A phenylalanine standing exposed in a loop is the most distinctive feature of this site. The target is a helix-turn-helix transcriptional regulator from Anaerotruncus, possibly one domain of a longer protein, and helix-turn-helix proteins typically bind DNA. The binder was a nanobody, whose three variable loops (CDR1 to CDR3) supplied most of the contacts. The structures and the binding changes reported here are computational predictions, not experimental measurements. Whether any of these designs really binds is unknown.

Target sequence: MSIGFIVGKKIILYRKKVGLTQSQFANECFMSESYVSRFERGLVDNPTQATLEHIATSIGTTVPELIRESEVSGMIIKDRTRRDFSRYMEVFERFPAWRQEQARRIMDALFSEVSEKQLSRSDCTRSLVRKQVGDT

Starting nanobody: QVQLQESGGGLVQAGGSLRLSCAASAASIILIRMGWYRQAPGKERAAAAAATLGGYTFAADSVKGRFTISRDNAKNTVYLQMNSLKPEDTAVYYCAAQEYGEPRWKYWGQGTQVTVSS

Structure prediction before any mutation:
Amino acid sequence: MSIGFIVGKKIILYRKKVGLTQSQFANECFMSESYVSRFERGLVDNPTQATLEHIATSIGTTVPELIRESEVSGMIIKDRTRRDFSRYMEVFERFPAWRQEQARRIMDALFSEVSEKQLSRSDCTRSLVRKQVGDT
Amino acid sequence: QVQLQESGGGLVQAGGSLRLSCAASAASIILIRMGWYRQAPGKERAAAAAATLGGYTFAADSVKGRFTISRDNAKNTVYLQMNSLKPEDTAVYYCAAQEYGEPRWKYWGQGTQVTVSS
Repeated sequence: MSIGFIVGKKIILYRKKVGLTQSQFANECFMSESYVSRFERGLVDNPTQATLEHIATSIGTTVPELIRESEVSGMIIKDRTRRDFSRYMEVFERFPAWRQEQARRIMDALFSEVSEKQLSRSDCTRSLVRKQVGDT
Repeated sequence: QVQLQESGGGLVQAGGSLRLSCAASAASIILIRMGWYRQAPGKERAAAAAATLGGYTFAADSVKGRFTISRDNAKNTVYLQMNSLKPEDTAVYYCAAQEYGEPRWKYWGQGTQVTVSS
């Protein structure tokens, strides 16, 4: 991937995070809206160091972080993972009860290390009375 | 806490020049960017020019070649030299500053009026 393509994806990530349009972001970065659009479309191949410094500063990061591909790759993987789990839930809901239980046991085994660190809420330890809410 | 003090606005004939100054009172706060935005009557606030702590400068296309920004890091002061002024440059000019390590322009001056008569 070119540096311009990576930067374009980072601009999109930042704009979505803070709720800015391309025009508003361009205004904050002292760039034309057309130049921002070219970045986001991957049409800027060789941005100058000055441009990289300005964009990085504007979004509160550094040039090394701005051009680092791993964050963009992680975003793509995360979006794909969310779509995959949405599809899995649709299929899971069509399973008979015994297969839902089988799938749950497999997922519990896979997630046990993570769930000990992240699932500390009381909702995971409901009493028989509270379990009636979901089954009744 | 950062306070920005603008000076140098006024009335000028088309083709004339003005020099704006903005001093920041910013003990212990590092300002990674300082610059100027302008707002013409009935329009949204728009970028004019900016300078980074590292010495990079940027200007909107509408003012390139006419406006020159410079920055004295020791004084936390930014200057905007405005040449070949046009009636379209008439606006309230706001100084702005960005704190190191944070996104976006956080500190704003109260603005100084620049009026360019034809």

Residues were numbered sequentially along each chain, not by an antibody scheme. In the starting model, the target's F30 was surrounded by the binder's Y37, A47, A50, F58 and W105. Around it lay the helical residues E28, E53, H54 and T57, a largely polar surface with two acids. The binder's R33 in CDR1 formed hydrogen bonds with H54, S58 and the backbone of E28, and its R104 in CDR3 formed a salt bridge with E28. This nanobody was the first template.

Mutant 1: Y56->F + Q98->L + P103->K

In the template, Y56 in CDR2 lay against the target's A50 and E53. In CDR3, the side chain of Q98 hydrogen-bonded to the backbone of T57, and P103 rested on Y14 and I59. Our model estimated that the three substitutions together diminished binding by a wide margin, and the template was kept. The mutant's placement was too uncertain for its contacts to be read. One plausible factor was that leucine, being nonpolar, could not replace the hydrogen bond of Q98, but the three effects could not be separated.

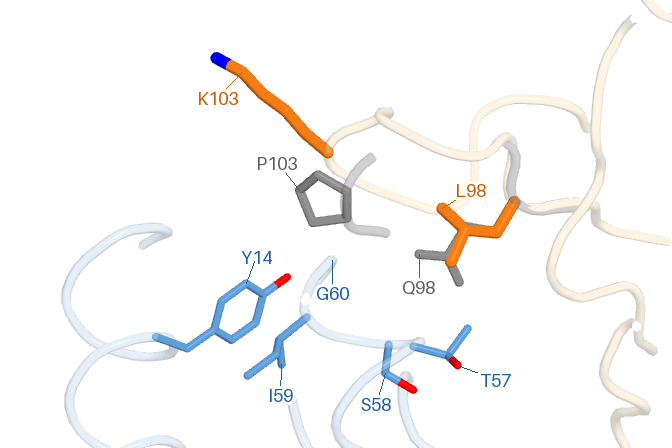
Q98->L and P103->K laid onto the earlier pose, near the target's Y14, T57 and I59, with old side chains in gray, new ones in orange and target residues in blue. In every panel, a dashed line is a polar contact in that particular model; the description keeps to bonds found in a majority of the models.

Mutant 2: F58->A + Q98->K + E102->Y

F58, in CDR2, touched the target's F30 and H54. Q98 held the backbone of T57, while E102 in CDR3 made only slight contact with G60. The comment attached to this trio was that it seemed to help binding, with a large predicted gain, and the mutant became the template. A58 still touched F30 and H54. K98 formed a salt bridge with E28 and a side-chain hydrogen bond to the backbone of S58, and Y102 stayed at the margin near I59 and G60. The new positive charge beside an acid probably contributed, but no single substitution could be credited.

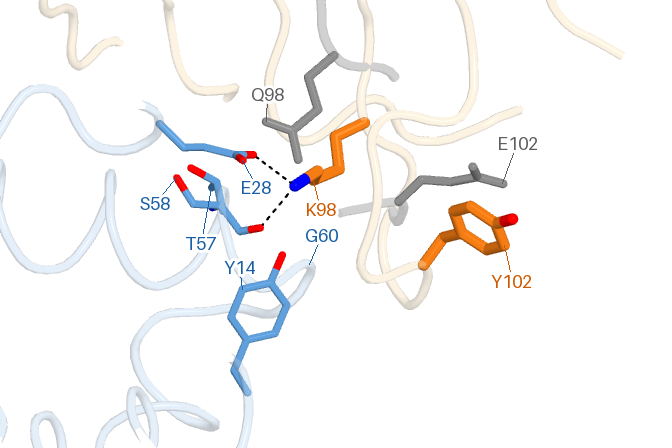
Q98->K and E102->Y near the target's Y14, E28, S58 and G60.

Mutant 3: Y56->R

In the new template, Y56 lay against Q49, A50 and E53 of the target. What Y56->R did to predicted binding was weaken it, severely, so the template stood. R56 gained a salt bridge with E53 and kept its contact with A50, but lost Q49. The likely reason was the loss of the aromatic ring, which the added charge did not offset, although the contacts alone did not explain so large a drop.

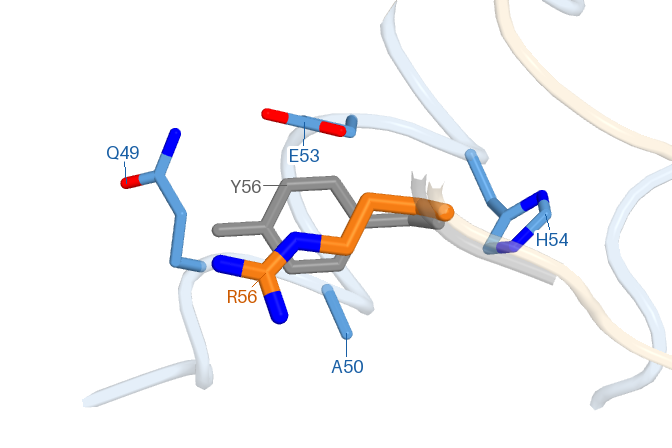
Y56->R beside the target's Q49, A50 and E53.

Mutant 4: I32->L + Y56->R + R104->W

I32 in CDR1 touched the target's T57 and G60, Y56 sat as before, and R104 now lay against V18, with its side chain hydrogen-bonded to that residue's backbone. Our model estimated that this combination strongly diminished binding, and it was not carried forward. No reliable placement emerged, so the new contacts were unknown. Y56->R had already been costly alone and probably accounted for part of the loss; the shares of I32->L and R104->W remained open.

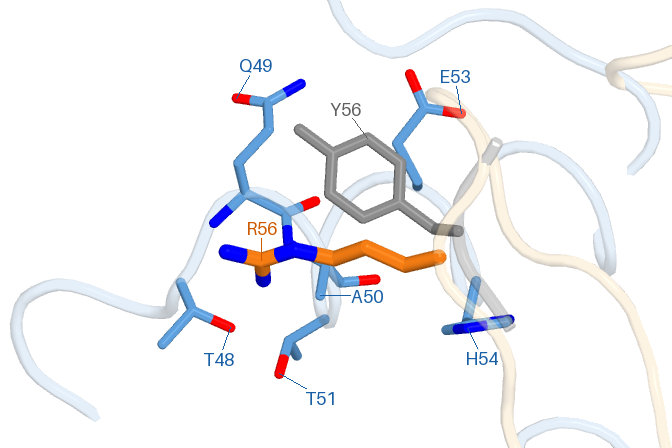
Y56->R laid onto the earlier pose, near the target's Q49, A50 and E53.

Mutant 5: R33->Y

The side chain of R33 made hydrogen bonds to the backbones of E28 and H54 and to the side chains of H54 and T57, and it also lay against T57. The comment attached to R33->Y was that it seemed to hurt binding, with a large predicted loss, and the template was unchanged. The model could not place the mutant dependably. Tyrosine has no positive charge and fewer hydrogen-bonding groups than arginine, so it probably could not sustain that network.

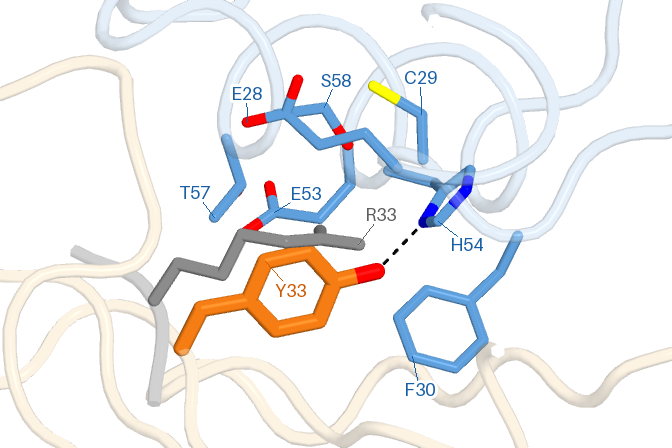
R33->Y near the target's E28, H54, T57 and S58.

Mutant 6: K98->I

K98 in CDR3 paired with the acid E28, and its side chain hydrogen-bonded to the backbone of S58. What K98->I did to predicted binding was weaken it, again by a wide margin, and the template stayed. I98 still rested against S58 but made neither polar contact, and R104 lost its hydrogen bond to V18. The likely cause was the replacement of a charged side chain by a nonpolar one in polar surroundings.

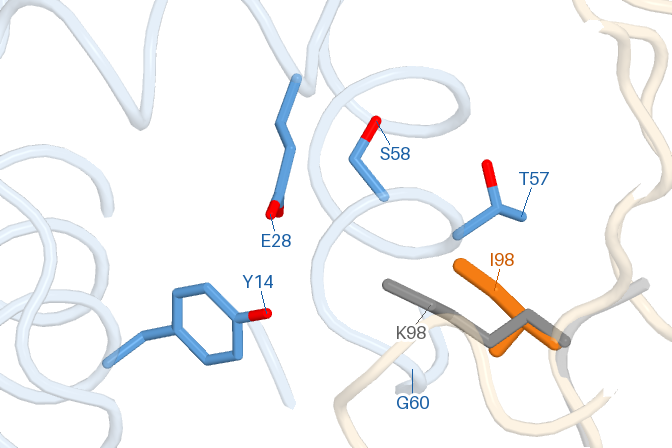
K98->I near the target's E28, S58 and G60.

Mutant 7: Y100->S

Y100, also in CDR3, lay across the target's T61, T62 and E65 and hydrogen-bonded to E65. Our model estimated that Y100->S greatly diminished binding, and the template was retained. The mutant had no trustworthy pose. Serine is much smaller and has no ring, so most of the surface covered by tyrosine was probably left bare.

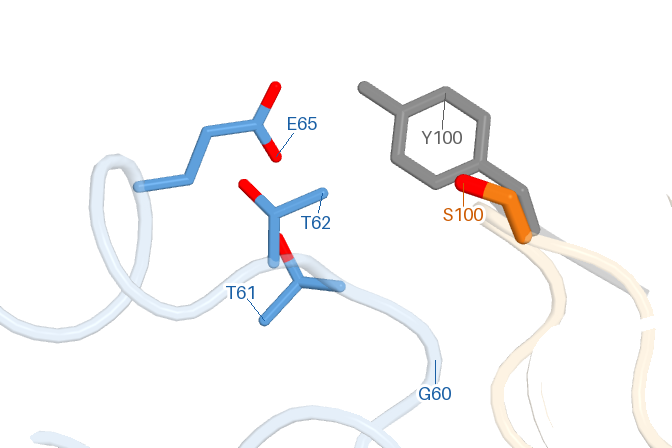
Y100->S laid onto the earlier pose, near the target's T61, T62 and E65.

Mutant 8: G54->R

G54, in CDR2, had no side chain and only brushed the target's E53. The comment attached to G54->R was that it seemed to help binding, a plain predicted improvement, and this mutant became the template. R54 lay along E53 and formed a salt bridge with it. K98 also gained a hydrogen bond to Y14 and a contact with G60. The opposite charges probably explained the gain. Y56->R had reached the same acid, but at the expense of an aromatic ring, whereas here only a glycine was given up.

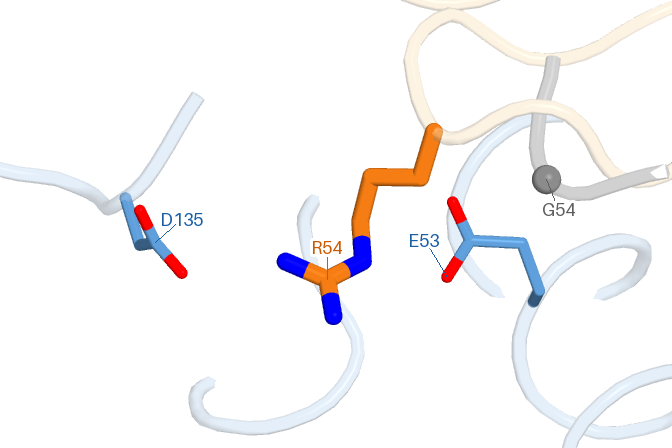
G54->R beside the target's E53 and D135.

Mutant 9: T52->N

T52 in CDR2 hydrogen-bonded to the target's E53 and touched both E53 and T57. What T52->N did to predicted binding was weaken it, by a large amount, so the template held. N52 kept the hydrogen bond and its contact with T57 but no longer lay against E53, and K98 lost its hydrogen bond to Y14. Asparagine's larger, more polar side chain may have fitted less well, but these modest changes did not account for the size of the loss.

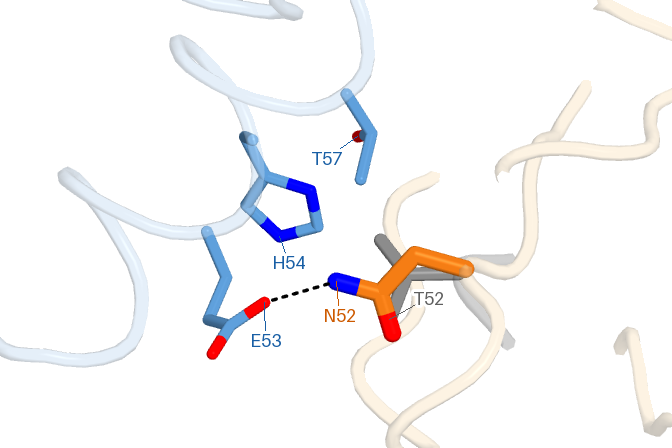
T52->N near the target's E53, H54 and T57.

Mutant 10: R33->T + L53->V + Y102->L

R33 still held its network on E28, H54, T57 and S58. L53 in CDR2 was only marginally in contact with T136, as was Y102 with I59 and G60. Our model estimated that the combination strongly diminished binding, and the template remained. The pose was too uncertain to interpret. Threonine is short and uncharged, so losing R33 was the likeliest cause, in line with R33->Y; the other two substitutions could not be judged.

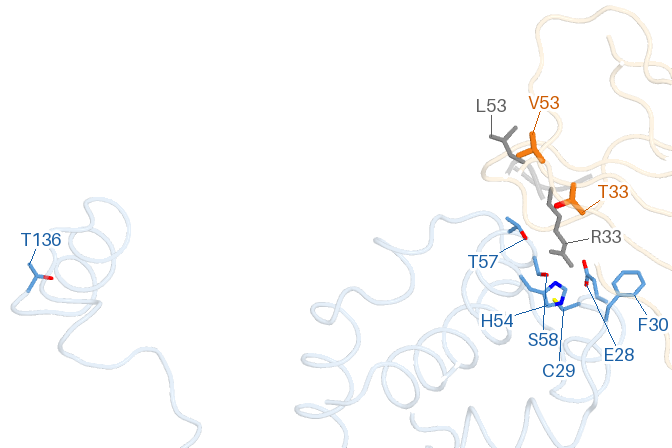
R33->T and L53->V near the target's E28, H54, T57 and T136.

Mutant 11: R54->Q + Y56->S + K98->P

R54 formed its salt bridge with E53, Y56 covered Q49, A50 and E53, and K98 bonded to Y14 and the backbone of S58. The comment attached to this combination was that it seemed to hurt binding, with a large predicted loss, and it was set aside. No dependable contacts could be read. Two positive charges and an aromatic ring disappeared together, which probably explained the direction of the change but not the share of each.

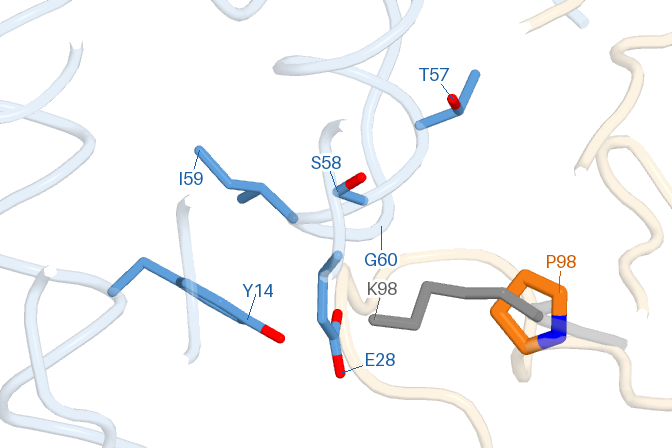
K98->P laid onto the earlier pose, near the target's Y14, S58 and G60.

Mutant 12: R104->Y

R104 lay against the target's V18 and hydrogen-bonded to its backbone through the side chain. What R104->Y did to predicted binding was leave it about as it was, and the template was not replaced. Y104 kept the contact with V18 without the hydrogen bond, which suggested that this bond had counted for little. The whole pose shifted, however, so the comparison was not clean.

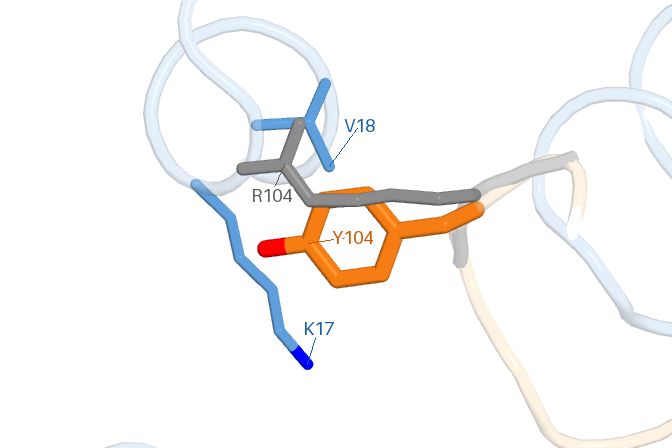
R104->Y near the target's K17 and V18.

Mutant 13: K98->S

K98 still joined Y14, S58 and G60. Our model estimated that K98->S diminished binding by a wide margin, and the template stayed. S98 made no lasting contact with the target, the pose moved, and I32 lost its contacts with G60 and T61. Serine was probably too short, and it lacked the charge; like isoleucine, it did not substitute for lysine.

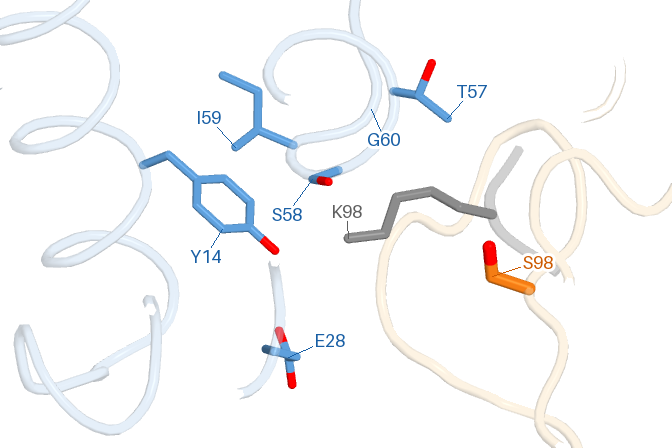
K98->S near the target's Y14, S58 and G60.

Mutant 14: Y100->H + P103->I + W105->K

Y100 covered T61, T62 and E65. P103 touched Y14 and V18 and hydrogen-bonded to Y14 through its own backbone, while W105 hydrogen-bonded to E28. The comment attached to this trio was that it seemed to hurt binding, with a large predicted loss, and the template was kept. The mutant could not be placed with confidence. Loss of the tyrosine probably mattered, as Y100->S had suggested, but the other two effects stayed hidden.

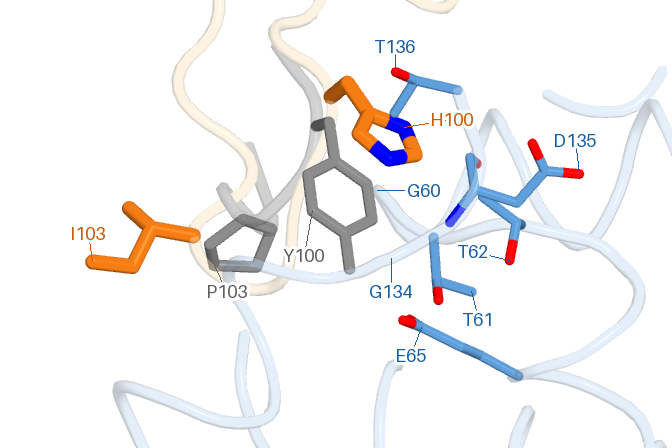
Y100->H and P103->I laid onto the earlier pose, near the target's T61, T62, E65 and T136.

Mutant 15: A59->P

A59, at the end of CDR2, only grazed the target's F30. What A59->P did to predicted binding was weaken it, plainly though less severely than most losses so far, and the template stood. P59 grazed F30 just as before. Nearby, T57 lost the hydrogen bond its backbone had made to H54, and K98 lost its contact with G60. Proline's rigidity probably disturbed the loop.

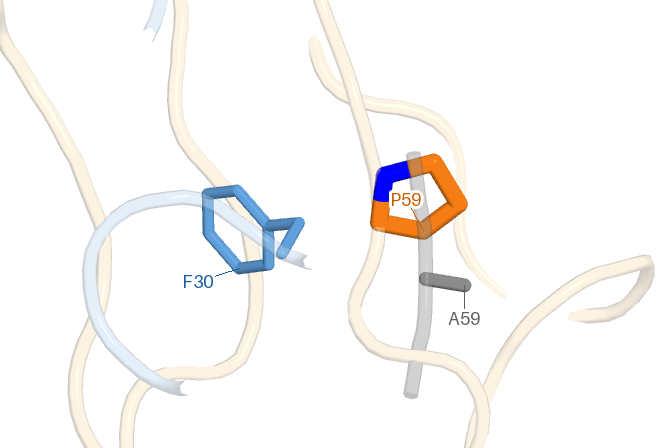
A59->P beside the target's F30.

Mutant 16: Y56->Q + T57->N + Y100->W

Y56 covered Q49, A50 and E53, T57 hydrogen-bonded to H54 through its backbone, and Y100 lay on T61, T62 and E65. Our model estimated that the combination greatly diminished binding, and it was not adopted. Its pose was unreliable. Glutamine has no aromatic ring, which probably hurt at position 56, but the part played by the bulkier tryptophan could not be isolated.

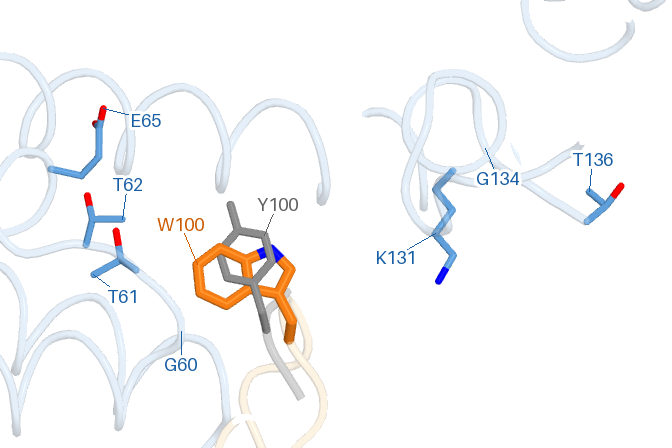
Y100->W near the target's T61, T62 and E65.

The best design overall was therefore mutant 8, which carried F58->A, Q98->K, E102->Y and G54->R. Its predicted gain over the starting nanobody was large, and its modelled interface was moderately confident.

Final nanobody: QVQLQESGGGLVQAGGSLRLSCAASAASIILIRMGWYRQAPGKERAAAAAATLRGYTAAADSVKGRFTISRDNAKNTVYLQMNSLKPEDTAVYYCAAKEYGYPRWKYWGQGTQVTVSS

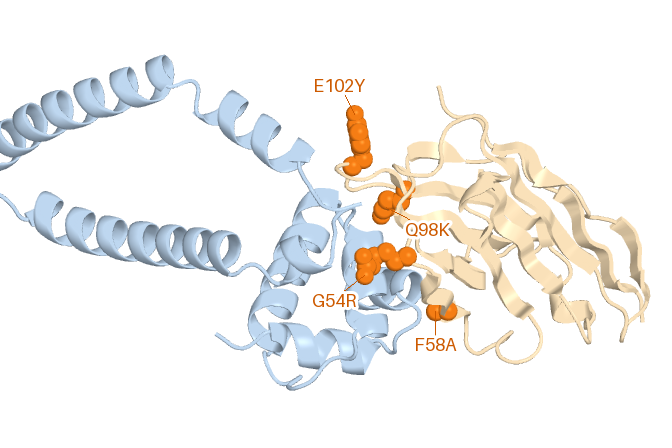
The whole final complex, with the target in pale blue, the binder in pale orange and the side chains that differ from the start as orange spheres.

What this target wants from a binder

The predictions favored positive charge and hydrogen bonding at three binder positions. At 33, arginine served E28, H54, T57 and S58, and tyrosine alone was costly. At 98, lysine reached Y14 and S58, and neither isoleucine nor serine replaced it. At 54, arginine paired with E53 where glycine had offered nothing.

They also favored tyrosine at 56, over Q49, A50 and E53, and at 100, over T61, T62 and E65. Arginine at 56 and serine at 100 each failed alone in the model; the other replacements were tried only in combinations. Near E53, charge therefore seemed useful where it filled an empty place, not where it displaced an aromatic ring.

Threonine suited position 52 better than asparagine, for reasons the contacts left unclear. Small alanines at 47, 50, 58 and 60 lay against F30 in the final model, though F58->A was never tested alone. Proline at 59 was best avoided, while position 104 appeared to tolerate tyrosine as well as arginine. Positions 32, 53, 57, 102, 103 and 105 changed only in company, so their individual preferences remained undecided.